Antibody variants against a Caulobacter TldD/PmbA family protein

The target was a TldD/PmbA family protein from Caulobacter, possibly a single domain of it.

Target sequence: MTKEEIDKLLDEMAAEAAAKGDDDLRPGLIYLNDRLYGTEIRTETISAVRGQRYRGIRVFVARGYDTRVITRKETAGLEVGAFEDLTPLD

Starting antibody Fv: VH: QVQLVQSGAEVKKPGASVKVSCKASGYNFTTFEIHWVRQAPGQGLEWMGYIYPKTVLIKYAQNFQDRVTMTRDTSISTAYMELSRLRSDDTAVYYCARAKGLESPATGFAYWGQGTTVTVSS VL: DIVMSQSPSSLSASVGDRVTITCKSSQSLYNIYNGNNDLAWYQQKPGKSPKLLIYWASTRASGVPDRFSGSGSGTDFTLTISSLQPEDFATYYCQQYYNLTTFGQGTKLEIK

All structures and binding effects described here were predicted by computation, and none was measured in a laboratory.

The first mutant, H:E33D in CDR-H1, ranked better than the starting design. (H: and L: mark the heavy and light chains, each numbered sequentially; target residues have no prefix.) The glutamate had rested against Y65 and formed a salt bridge with R68. Aspartate, one methylene shorter, kept only the bridge. Elsewhere, H:L102 and H:E103 met L78 and L:N99 met R63, while H:P105 left A62 and L:Y33 left D34. The shorter acid may have let the surrounding loops settle more favorably. This mutant became the parent, the best design so far and the basis for comparison.

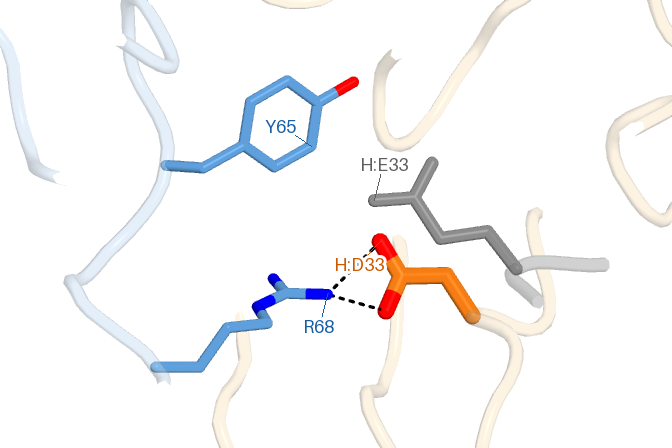
H:E33D is shown with the old side chain in gray, the new one in orange, and target residues Y65 and R68 in blue. Each close-up shows one of several predicted models, with close polar atoms joined by dashes; the description keeps to bonds found in a majority of the models.

H:L57H, in CDR-H2, was predicted to diminish binding. Histidine lay against D66 as leucine had, and added a hydrogen bond to it, but a backbone-to-backbone hydrogen bond between L:L100 and R63 disappeared. The new polar contact apparently did not repay its cost, and the parent kept leucine.

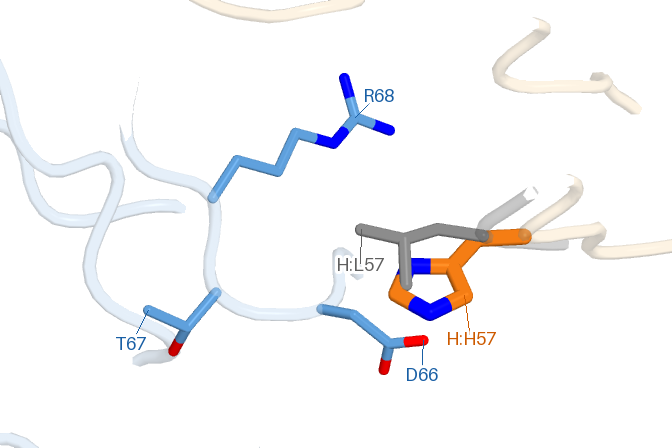
H:L57H is shown beside target residues D66, T67 and R68.

In CDR-H3, H:L102V left predicted affinity about the same. Leucine had packed against L78 and hydrogen-bonded to Y31 through its backbone, whereas the shorter valine only grazed E79. H:E103 also lost L78, and L:L100 lost its bond to R63. New contacts from H:T31 and H:K54 to E74, and from H:F32 to L78, may have compensated. The mutation was not kept.

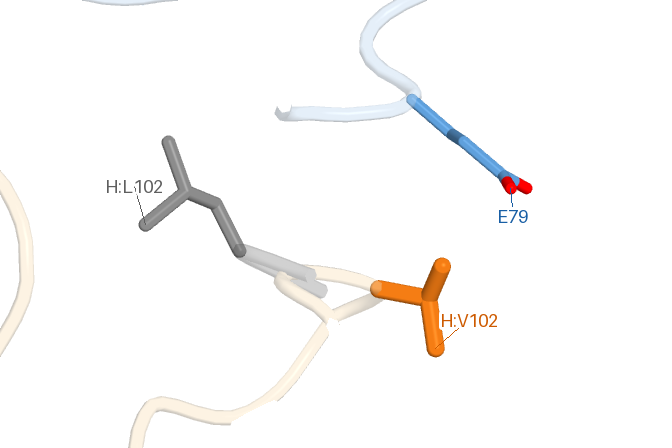
H:L102V is shown near target residue E79, with the old binder laid onto the new pose.

The predicted effect of L:Y33K, in CDR-L1, was negative. The tyrosine had spread across Y37, V61 and R63. Of these, lysine held only Y37, through packing and a hydrogen bond. Although H:Y50 gained a hydrogen bond to R68 and H:K54 packed against E74, a thin, flexible chain seemed a poor substitute for a broad ring on this patch. Tyrosine stayed.

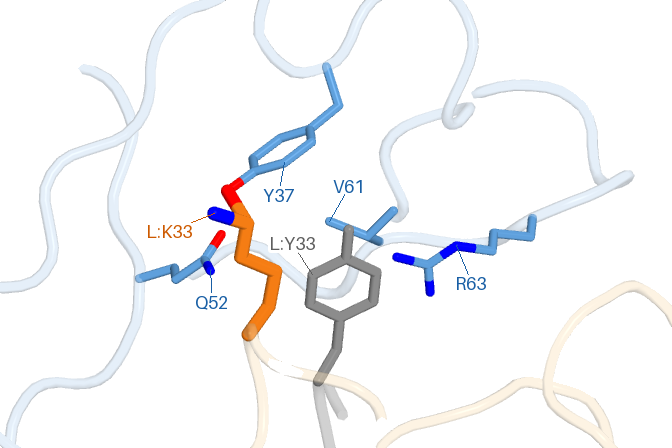
L:Y33K appears with target residues Y37, Q52, V61 and R63.

H:K54V, in CDR-H2, ranked far worse than the parent. Lysine had formed a salt bridge with E74, on a target helix, and the short, uncharged valine hardly reached that residue. Losing the charge pair was the likely cause, and added packing of H:P105 against Y31 and A62 did not rescue the mutant, which was dropped.

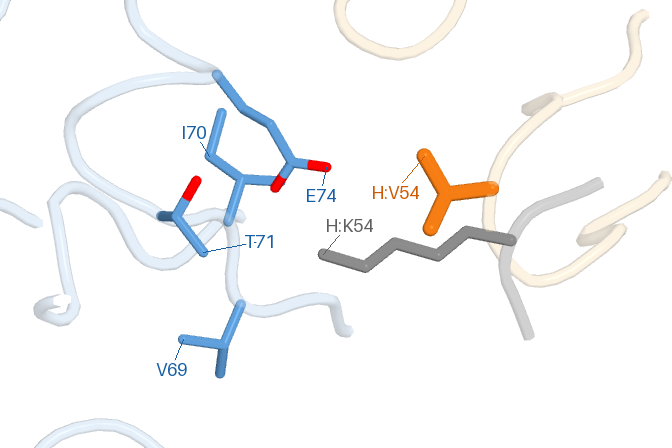
H:K54V is shown with target residues V69, I70, T71 and E74.

H:I58M, further along CDR-H2, was essentially neutral in the predictions. Isoleucine and methionine each just brushed D66, and no other contact changed. With so little involvement in the interface, one hydrophobic side chain probably served as well as the other. The parent was unchanged.

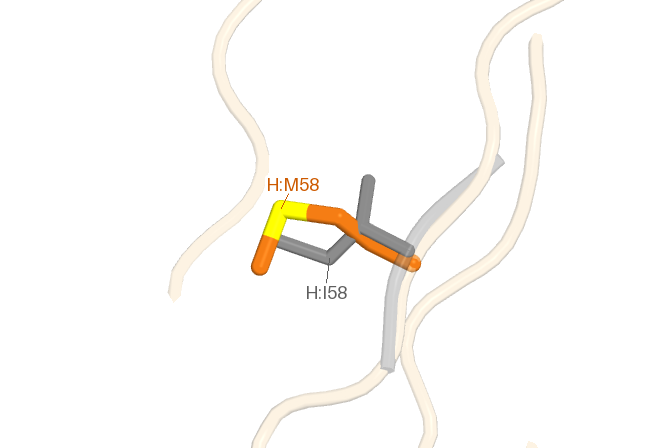
H:I58M is shown with no target residue close enough to be drawn.

With H:Y52D, also in CDR-H2, predicted affinity was far lower. The tyrosine had lain against R68, and aromatic rings are good partners for the flat, positive end of arginine. The mutant could not be placed on the target with confidence, so its contacts offered no explanation. Loss of the ring was a plausible cause, even though aspartate carried a charge complementary to R68. Tyrosine was retained.

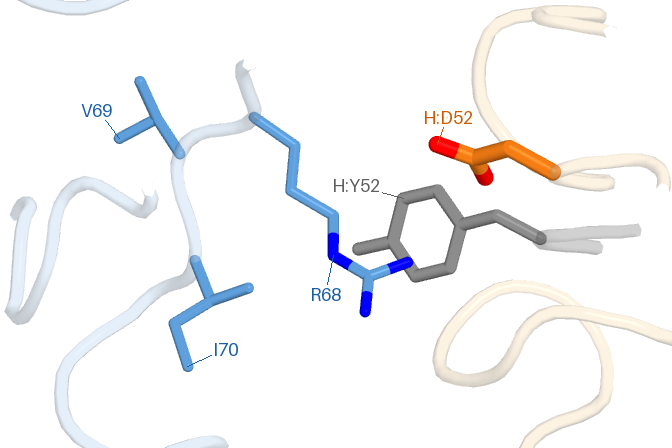
H:Y52D appears with target residues R68, V69 and I70.

The nearby mutation H:Y50I had a strongly negative predicted effect. In the parent, this tyrosine packed against Y65 in a target loop. The isoleucine mutant yielded no reliable model of the complex, leaving only the inference that a smaller, branched side chain could not replace the contact between two aromatic residues. It was set aside.

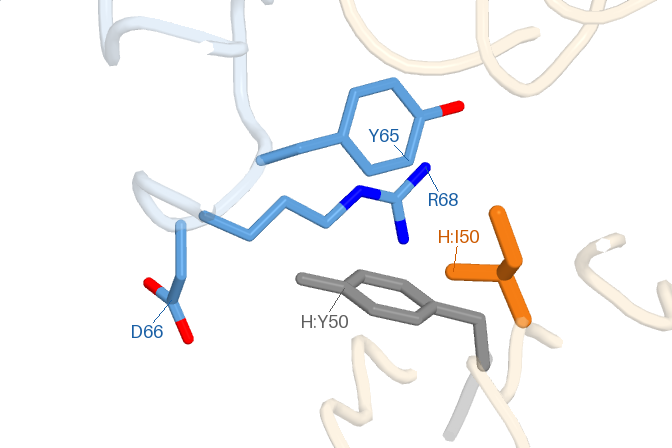
H:Y50I is shown with target residues Y65, D66 and R68.

Back in CDR-H1, H:T31I was predicted to boost binding. Threonine had packed against E74 alone; isoleucine kept that contact and also reached I70 on a target strand. Exchanging a hydroxyl for more hydrocarbon probably suited this nonpolar neighbor, and no contact was given up elsewhere. The mutation joined H:E33D in the new parent.

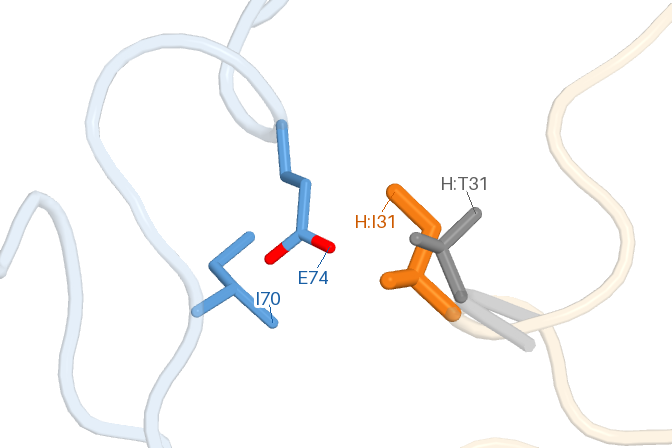
H:T31I is shown beside target residues I70 and E74.

H:P105I, in CDR-H3, ranked about level with that parent. Proline had touched Y65, while isoleucine reached Y31, A62 and R68 as well. Meanwhile, L:N99 lost contact with R63. That loss, or the removal of proline's restraint on the loop, may have offset the wider packing, although the contacts alone did not settle the matter. Proline stayed.

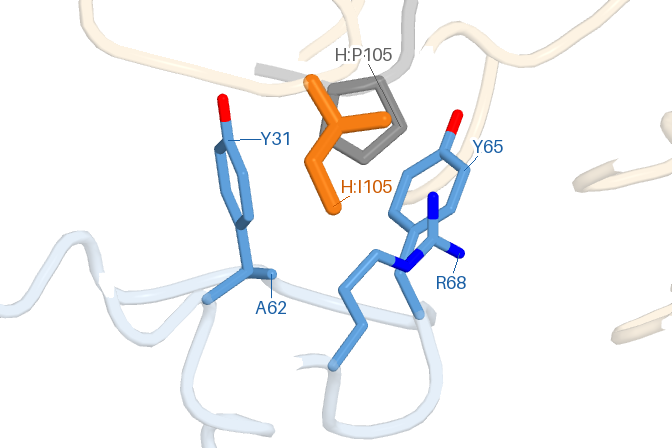
H:P105I appears among target residues Y31, A62, Y65 and R68.

Predicted affinity was lower for L:Y98D, in CDR-L3. Tyrosine had both packed against R63 and hydrogen-bonded to it. Aspartate still packed there and formed a salt bridge, but its neighbor L:N99 no longer touched R63. A carboxylate is costly to strip of water, so the new charge pair may have been worth less than the ring it replaced. The mutation was not carried forward.

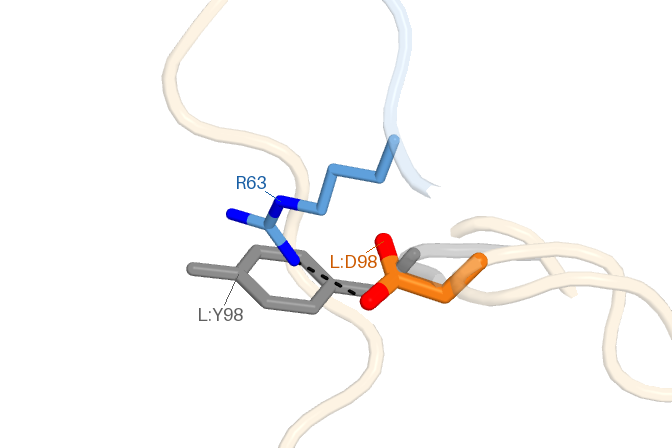
L:Y98D is shown with target residue R63.

H:Y52Q, in CDR-H2, was predicted to diminish binding sharply. As with aspartate at this position, no trustworthy placement on the target emerged. Glutamine is neutral and longer than aspartate, so negative charge alone could not account for both results. Both mutations removed the ring that had rested on R68, which made that loss the simpler explanation. The parent again kept tyrosine.

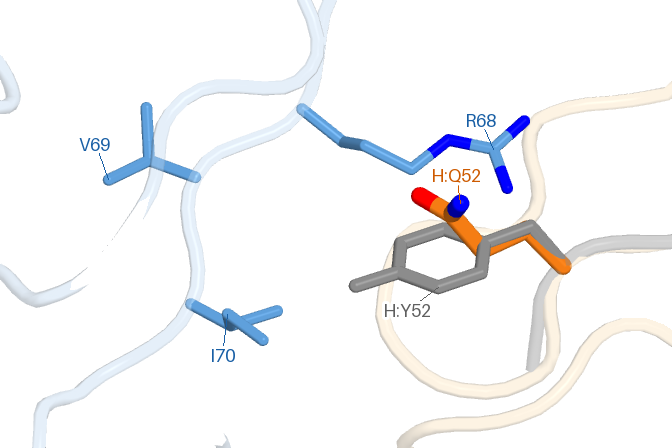
H:Y52Q is shown with target residues R68, V69 and I70, with the mutant laid onto the earlier design's pose.

H:D33W, in CDR-H1, ranked far worse. Tryptophan packed against Y31 and Y65 but gave up the aspartate's salt bridge to R68. Around it, H:F32 met L78, H:Y50 hydrogen-bonded to the backbone of G64, and H:T55 hydrogen-bonded to R68. These additions did not make up the difference. Together with the earlier glutamate, the result suggested that this position favored a compact acid paired with R68, and aspartate remained.

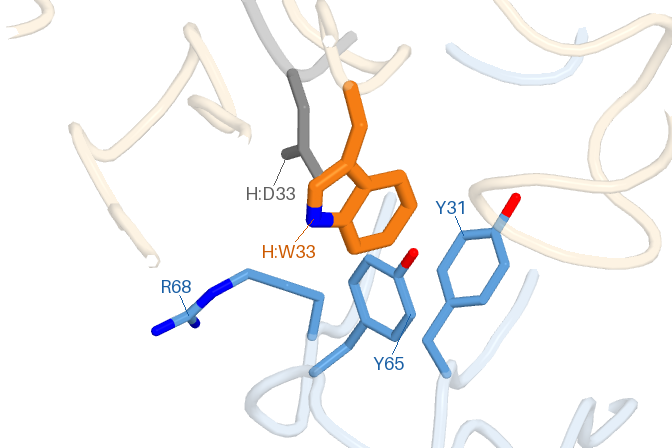
H:D33W appears with target residues Y31, Y65 and R68.

For H:L57E, in CDR-H2, the predicted effect was positive. In this parent, leucine lay against D66 and R68. Glutamate still packed against D66, hydrogen-bonded to its backbone, and formed a salt bridge with R68. It also brought its negative charge close to that of D66, a repulsion perhaps eased by a salt bridge gained between H:K59 and D66. Further away, the H:G101 backbone bonded to Y31 and H:E103 met F60, while H:L102 left L78 and L:Y33 left R63. Pairing with R68 plausibly distinguished glutamate from the earlier histidine. This mutant became the parent.

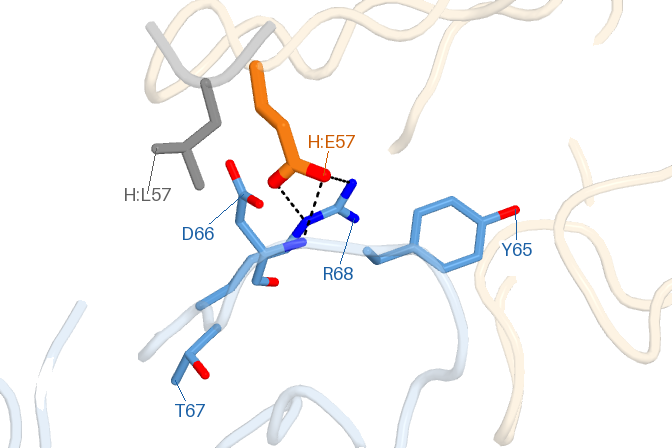
H:L57E is shown with target residues Y65, D66, T67 and R68.

Reversing that charge with H:E57R gave lower predicted affinity. Arginine packed against D66 and formed a salt bridge with it, but the bridge to R68 was gone, as was the one from H:K59 to D66. The H:G101 bond to Y31 and the H:E103 contact with F60 also disappeared, while H:L102 regained L78, L:Y33 regained R63 and H:A106 met Y65. Arginine seemed to take over a partner that H:K59 already served, while leaving R68 less well matched. Glutamate was kept.

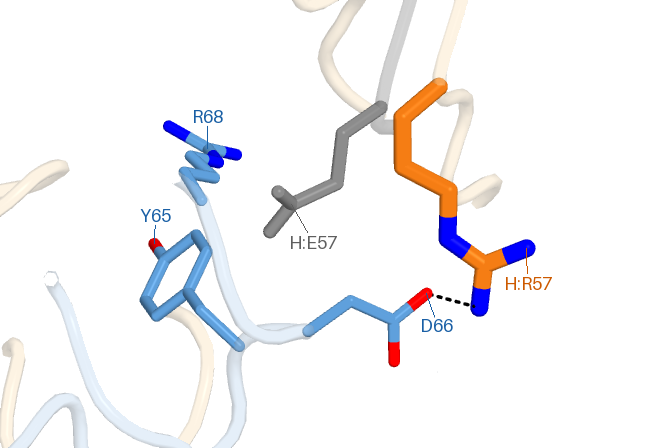
H:E57R appears with target residues Y65, D66 and R68.

The best design overall carried H:T31I, H:E33D and H:L57E. It ranked far better than the starting design, and its interface was predicted with confidence.

Final antibody Fv: VH: QVQLVQSGAEVKKPGASVKVSCKASGYNFTIFDIHWVRQAPGQGLEWMGYIYPKTVEIKYAQNFQDRVTMTRDTSISTAYMELSRLRSDDTAVYYCARAKGLESPATGFAYWGQGTTVTVSS VL: DIVMSQSPSSLSASVGDRVTITCKSSQSLYNIYNGNNDLAWYQQKPGKSPKLLIYWASTRASGVPDRFSGSGSGTDFTLTISSLQPEDFATYYCQQYYNLTTFGQGTKLEIK

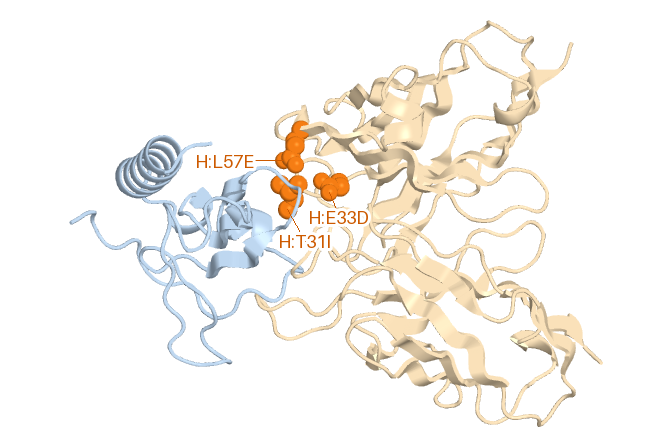
The whole final complex is shown with the target in pale blue, the binder in pale orange, and the side chains of H:T31I, H:E33D and H:L57E as orange spheres.

Taken together, the predictions favored a binder that surrounded R68 with a short acid at H:33, a glutamate at H:57 and a tyrosine ring at H:52. They also favored a lysine at H:54 to pair with E74, and a hydrophobic side chain at H:31 to reach I70. Tyrosines were preferred at H:50 against Y65, at L:33 against Y37 and V61, and at L:98 against R63. H:K59 paired with D66 in the final model, although that position was never varied. H:58, H:102 and H:105 each tolerated the hydrophobic replacement tried, without gain.

The predictions disfavored exchanging the interface tyrosines for nonaromatic residues, removing the charge at H:54, replacing the acid at H:33 with a bulky ring, and placing histidine or arginine at H:57. Extra contacts alone were a poor guide: the favored designs matched the charges of R68 and E74 while keeping their aromatic packing.